Researcher: The target is a polymerase beta nucleotidyltransferase domain-containing protein from Pseudomonadota: MSEQQLALIHNILATWLPAHEVRLFGSRARGTSKPYSDLDLVIMGETPTTLTTMGQLHEAFANSDLPWRVDLVDWASTSPDFRAHIANHSVQLPTPKTL

The starting nanobody, numbered sequentially along its chain, is: QVQLQESGGGLVQAGGSLRLSCTASGRPASNLGMGWFRQAPGKDREFVAAIRRRDGSTDNAGSVKGRFTISRDNAKNTVYLQMNSLKPEDTAVYYCAAKYESYPMTPENVAYWGQGTQVTVSS

Folding the sequences together gives this model.
């Protein structure tokens, strides 16, 4: 991901999820992504993100210049199997140098 | 922890149709990406089709585009592969697959595999 792409992601997340940690998982966390791979993000925390906030996030990412789909998963709403996968296969979302 | 059971395979004449089913059991598979792979004798397992967990968008391999349709019934925890205009080269064992990550679906990111169902297309 470019510095500009990272800055765009962080700006959207700061707008709608200022109190949540967001982690990266999937192929981009493993370093196995293709140019067309989705961006897999997990919203951490014990409190579920509202449907309204989730819709705003999906719209913001869809209207952005990002070249891939962004898939958001809410940790508070996931199954134990999914949580175990995230615990073992997620990383901190990189922070852009110019943010 | 998720078990996948395929059904609907069999012998069919070229130009015919089959519908494969894959039912997930154990834990709900509603938060998993689901899809189908196939393996012909002497070949590597190849991607056929996938459906995203959230919005239901689909992707198909180029070799089956326009002929195969993947769909999901979340109430039954079941994924379907409708196969139309079948060709002898579609002969393979078809495997249901499930994964945690979004697209693309690859053999390396599949978390759960089914046991496979044989599809044989006669000329």
């Amino acid at each position: 991901m470019s510095e500009q792409q990272l800055a765009l992601i962080h700006n959207i997340l700061a707008t709608w999820l200022p109190a949540h940690e967001v982690r990266l998982f999937g192929s981009r966390a493993r370093g196995t992504s293709k140019p067309y791979s989705d961006l897999d993000l997990v919203i951490m925390g014990e409190t579920p993100t509202t449907l309204t906030t989730m819709g705003q996030l999906h719209e913001a990412f869809a209207n952005s210049d990002l070249p891939w789909r962004v898939d958001l998963v809410d940790w508070a709403s996931t199954s134990p199997d999914f949580r175990a996968h995230i615990a073992n296969h997620s990383v901190q979302l990189p922070t852009p140098k110019t943010l | 922890q998720v078990q996948l059971q395929e059904s609907g395979g069999g012998l069919v004449q070229a130009g015919g149709s089959l519908r494969l089913s894959c039912t997930a059991s154990g834990r709900p598979a509603s938060n998993l990406g689901m899809g189908w792979f196939r393996q012909a004798p002497g070949k590597d397992r190849e991607f056929v089709a996938a459906i995203r967990r959230r919005d239901g968008s689909t992707d198909n391999a180029g070799s089956v585009k326009g002929r195969f349709t993947i769909s999901r019934d979340n109430a039954k925890n079941t994924v379907y592969l409708q196969m139309n205009s079948l060709k002898p080269e579609d002969t393979a064992v078809y495997y249901c697959a499930a994964k945690y990550e979004s697209y693309p679906m690859t053999p390396e990111n599949v978390a759960y595999w089914g046991q496979g169902t044989q599809v044989t297309v006669s000329s």

Modeller: Every structure and outcome here is a computed prediction, untested by experiment.

Researcher: What happens with E101P and Y103K, both in CDR3?

Modeller: The pair is expected to hurt. Neither this mutant nor the starting design docks convincingly, so contacts cannot explain why. The starting design remains the parent.

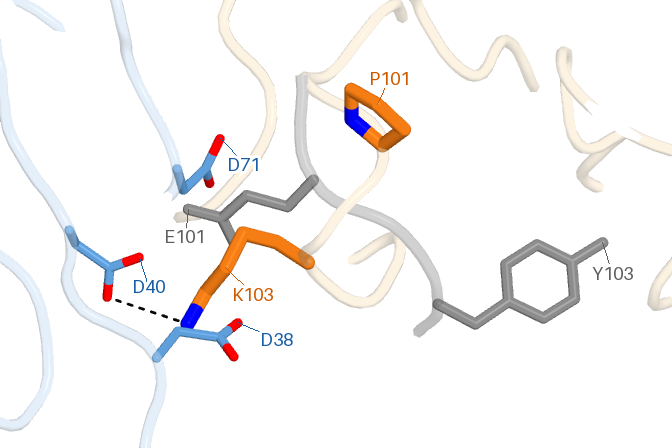
E101P and Y103K near target Asp38, Asp40 and Asp71, with the old binder overlaid on the new pose, old side chains gray, new ones orange and target residues blue. In every panel, a dashed line is a polar contact in that particular model; the description keeps to bonds found in a majority of the models.

Researcher: What about K99A, also in CDR3?

Modeller: That is expected to help, and it becomes the parent. A credible pose emerges, although Ala99 makes no lasting contact with the target. Removing the long, charged lysine may let the loop settle.

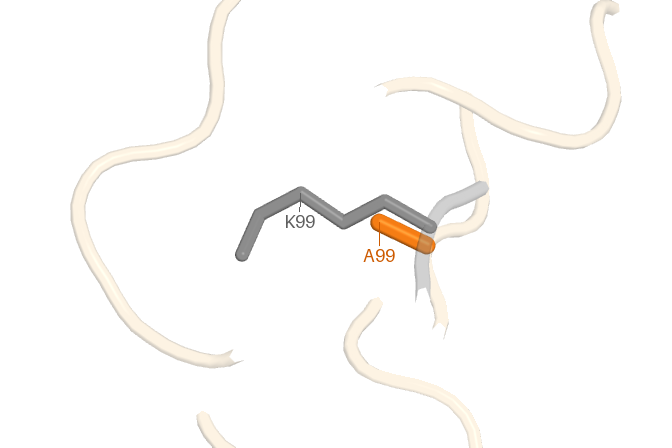
K99A, with no target residue close enough to draw.

Researcher: And R53V in CDR2?

Modeller: It is expected to hurt badly, so the parent stays. Binder Arg53 forms salt bridges with target Asp40 and Asp71. Valine has neither the reach nor the charge for that, which probably explains why the pose becomes uncertain.

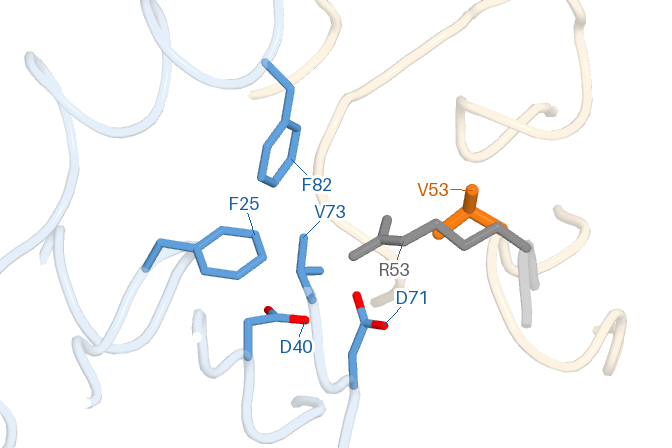
R53V beside target Asp40, Asp71 and Val73.

Researcher: How does Y112R in CDR3 fare?

Modeller: It should make little difference and is not kept. Tyrosine and arginine both only graze target Asp81, so the new charge gains no salt bridge. Binder Arg53 adds packing against target Val73, without evident benefit.

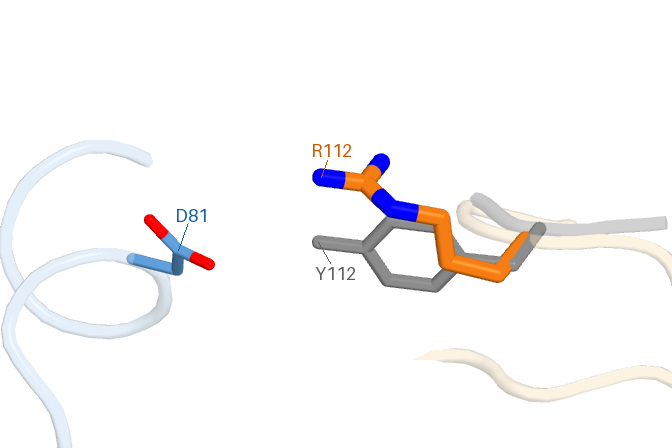
Y112R near target Asp81.

Researcher: Suppose CDR2 takes R52Y and S57N together?

Modeller: The mutant is expected to hurt and is dropped. In the parent, Arg52 pairs with target Asp38 and lies against target Arg69 despite their shared charge, while Ser57 only brushes Arg69. The mutant has no reliable pose. The missing salt bridge is a plausible cause, but the two changes are not separated.

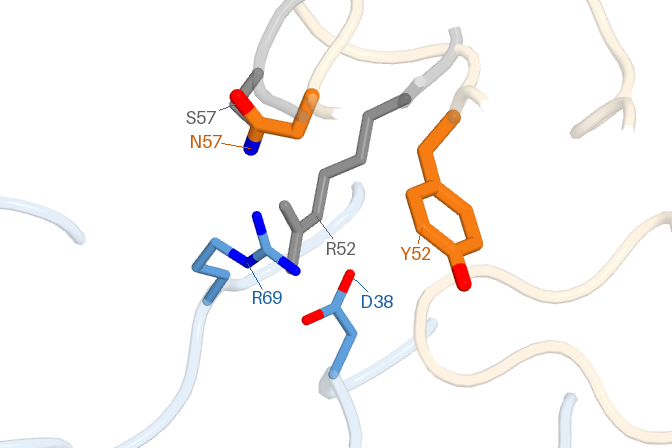
R52Y and S57N with target Asp38 and Arg69.

Researcher: What do Y100L and Y103K do in CDR3?

Modeller: They are expected to be roughly neutral, though the pose differs. Binder Tyr100 rests on target Asp81, Phe82 and His85, whereas leucine meets Phe25, Val73 and Phe82. Binder Tyr103 packs against target Tyr36 and hydrogen-bonds through its backbone to Asp38, whereas lysine sits near the similarly charged target Arg30. The greasy contacts may offset the losses. The parent keeps both tyrosines.

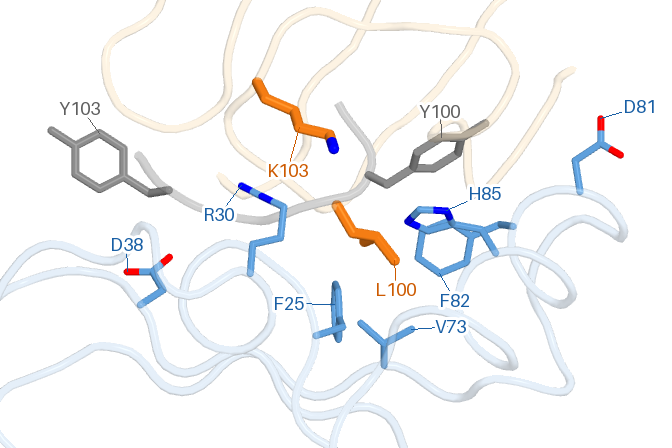
Y100L and Y103K among target Phe25, Arg30, Asp38, Val73 and Phe82.

Researcher: What if CDR3 takes E101D?

Modeller: Expect that to help; it is carried forward. Like glutamate, Asp101 forms a salt bridge with target Arg30 and touches Gly26. It gives up packing on target Phe25 but gains a hydrogen bond to the backbone of Ser27. The shorter acid seems to fit better, even with target Asp40 nearby. Binder Tyr103 also trades one backbone hydrogen bond to target Asp38 for packing against it.

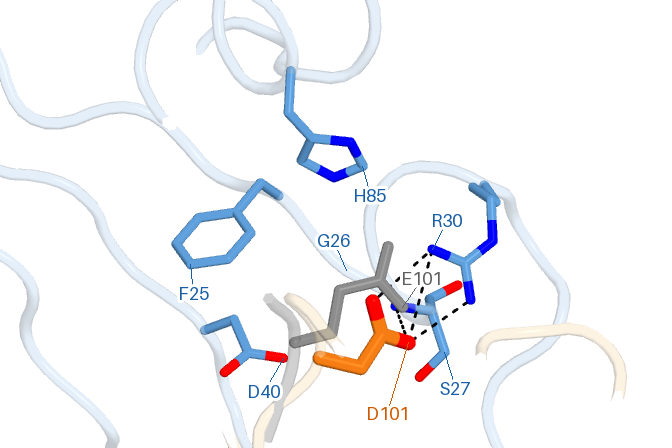
E101D with target Phe25, Gly26, Ser27, Arg30 and Asp40.

Researcher: How about R27T in CDR1 with D55E in CDR2?

Modeller: Together they are expected to help greatly, and both enter the parent. Binder Arg27 lies against target Pro80, while the compact threonine hydrogen-bonds to Ser79 and Asp81. Either acid at binder position 55 pairs with target Arg69. Elsewhere, binder Val2 gains contact with target Asp81, and binder Asn31 swaps packing on Phe82 for a hydrogen bond to Ser79. The threonine's bonds suggest an explanation, but neither change appears alone.

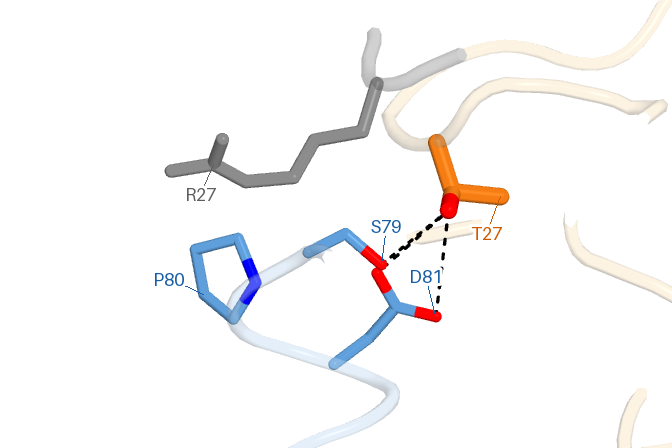
R27T beside target Ser79, Pro80 and Asp81.

Researcher: And S57Q in CDR2?

Modeller: No real effect is expected, so serine stays. Both side chains hydrogen-bond to target Arg69, and the extra length apparently adds nothing.

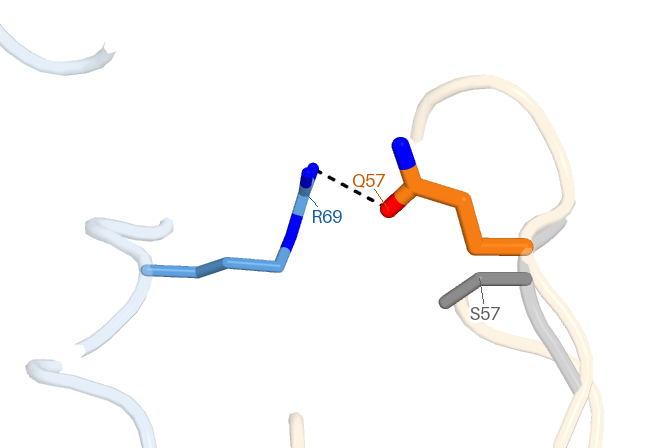
S57Q next to target Arg69.

Researcher: What comes of R52S in CDR2 with D101S in CDR3?

Modeller: This pair is expected to hurt severely and is discarded. The parent's Arg52 pairs with target Asp38, and its Asp101 with target Arg30. Serines can form neither salt bridge, and no dependable pose remains. How much each loss matters is unclear.

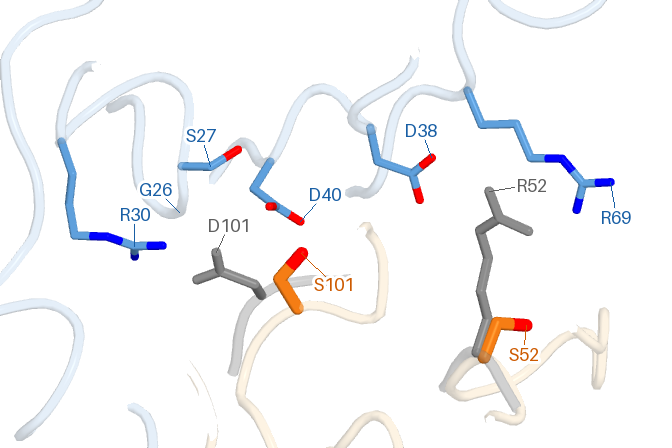
R52S and D101S overlaid on the parent's pose, near target Arg30, Asp38 and Arg69.

Researcher: What about Y100F in CDR3?

Modeller: That is expected to hurt, so tyrosine stays. The ring still packs against target Asp81, Phe82 and His85, but the hydrogen bond this parent's Tyr100 makes to Asp81 disappears. Binder Thr27 also loses both its hydrogen bonds, and new ones from CDR3 apparently fail to compensate. The hydroxyl may support the polar network in this pose, even though the earlier leucine mutant manages without it in another.

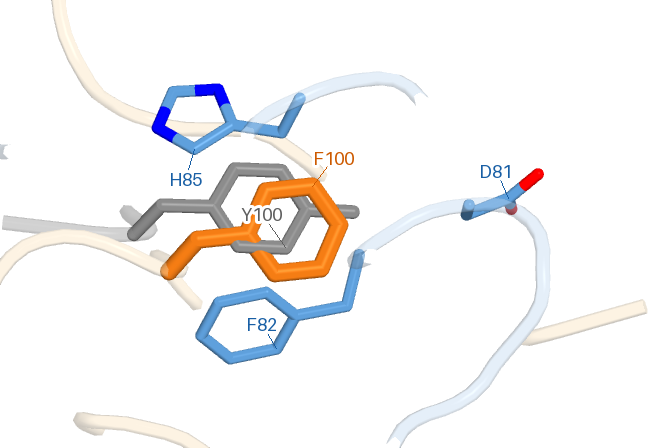
Y100F against target Asp81, Phe82 and His85.

Researcher: And R52D in CDR2, on its own?

Modeller: The reversal is expected to hurt, and the parent keeps arginine. Binder Asp52 gains a salt bridge with target Arg69 but forfeits the one with Asp38, and binder Arg54 loses its hydrogen bond to the backbone of target Leu72. Pairing with Asp38 appears more valuable, consistent with the tyrosine and serine mutants.

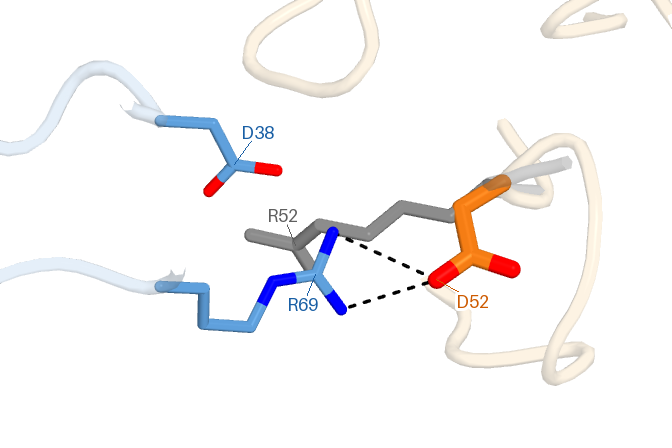
R52D with target Asp38 and Arg69.

Researcher: How do P28L and G33A in CDR1 fare?

Modeller: They are expected to help, and the parent takes both. Leucine packs against target Ser79, which proline only skims. Binder position 33 has no persistent target contact either way. Binder Asn31 gains packing on target Thr78 and Phe82 and a bond to Ser79's backbone, while binder Arg53 leaves Phe82. CDR1 seems better seated, though either change could be responsible.

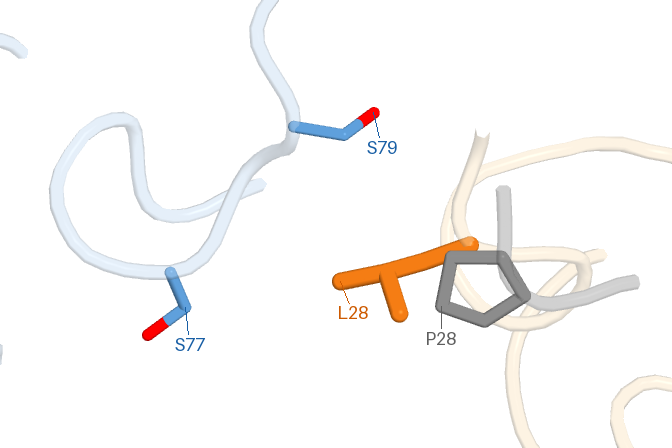
P28L near target Ser77 and Ser79.

Researcher: What about L28D in CDR1 with S102D in CDR3?

Modeller: They are expected to hurt a great deal, and neither is kept. Binder Asp28 hardly reaches target Ser79, and binder Asn31 loses its bonds to that residue. The parent's Ser102 hydrogen-bonds to target Asp38 and, through its backbone, Asp40. Aspartate loses those bonds and puts negative charge beside target Asp38 and Asp71. Repulsion and a looser CDR1 could both contribute.

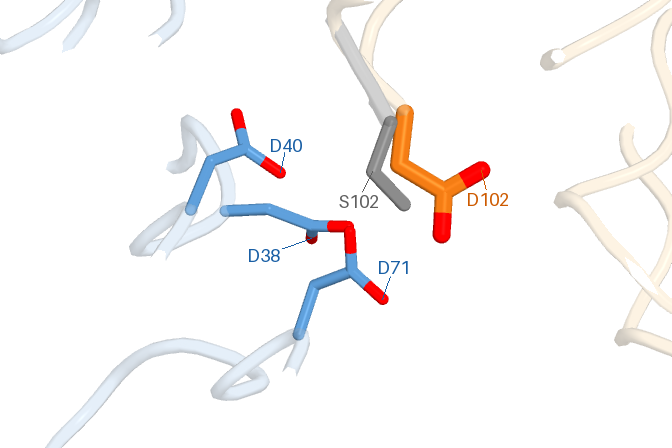
S102D among target Asp38, Asp40 and Asp71.

Researcher: And T27S in CDR1 with Y103H in CDR3?

Modeller: That mutant is expected to hurt substantially, so the parent stands. The pose shifts, and serine keeps neither of threonine's hydrogen bonds to target Ser79 and Asp81. Binder position 103 leaves target Tyr36 and Asp38, with histidine meeting Phe82 and the backbone of Ser79 instead. Other CDR1 contacts go too, and the cause cannot be assigned to one change.

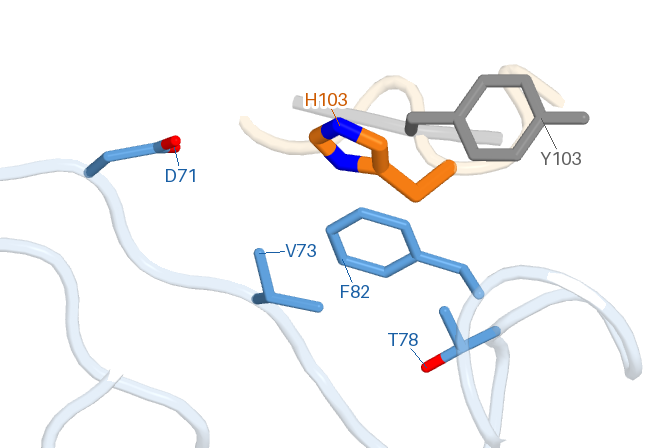
Y103H with target Asp71, Val73, Thr78 and Phe82, the old binder overlaid on the new pose.

Researcher: What happens with T27H in CDR1 and N109W in CDR3?

Modeller: These are expected to hurt heavily and are left out. The nanobody docks differently, with its His27 on target His58, having lost threonine's hydrogen bonds. Binder Asn109 only grazes target Arg30, whereas tryptophan lies across Phe82, His85, Ile86 and His89. That broad contact apparently cannot make up for the lost arrangement.

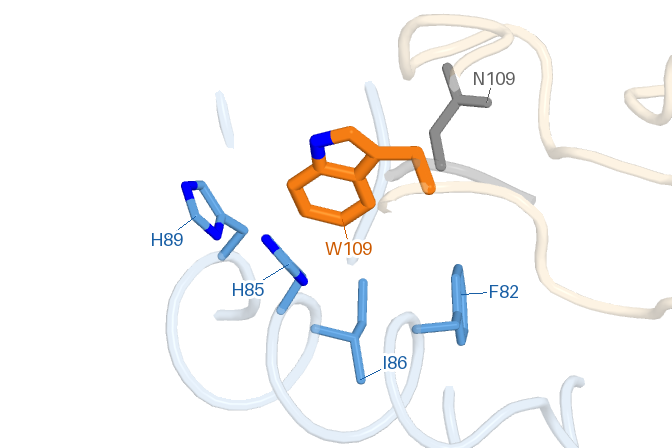
N109W against target Phe82, His85, Ile86 and His89, the old binder overlaid on the new pose.

Researcher: Which design comes out best overall?

Modeller: The one carrying R27T, P28L, G33A, D55E, K99A and E101D. It is predicted to be far better than the start, with a confidently modelled interface. Its sequence is: QVQLQESGGGLVQAGGSLRLSCTASGTLASNLAMGWFRQAPGKDREFVAAIRRREGSTDNAGSVKGRFTISRDNAKNTVYLQMNSLKPEDTAVYYCAAAYDSYPMTPENVAYWGQGTQVTVSS

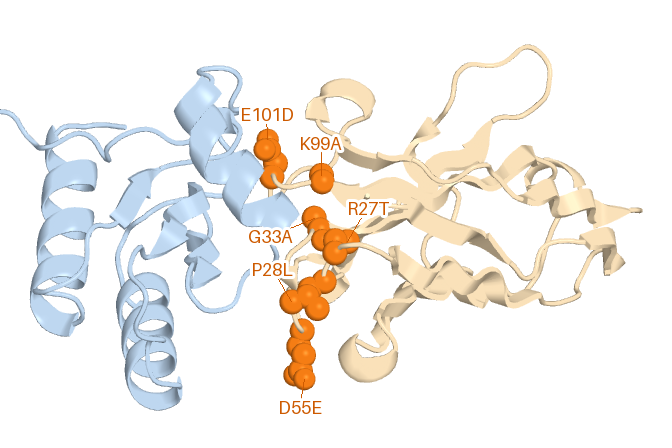
The final complex, with the target pale blue, the binder pale orange and side chains that differ from the start as orange spheres.

Researcher: So what does this target want from a binder?

Modeller: The predictions favor positive charge facing its acidic patch. Binder Arg52 pairs with target Asp38, Arg53 with Asp40 and Asp71, and Arg54 with Asp71. In CDR3, they favor a short acid at 101 for target Arg30, a small neutral hydrogen-bonding residue at 102, and alanine over lysine at 99. Binder Tyr100 supplies a ring and a hydroxyl around target Asp81, Phe82 and His85, while binder Tyr103 and Pro104 cover target Tyr36. In CDR1, Thr27, Leu28 and Asn31 combine hydrogen bonds and packing around target Ser79, although the preferences at 27 and 28 rest on paired changes.

The predictions argue against removing the arginines at 52 or 53, dropping Tyr100's hydroxyl in this pose and, less certainly, placing an acid at 102 or replacing Thr27 with serine or histidine. The changes at binder positions 57 and 112 offer no predicted gain.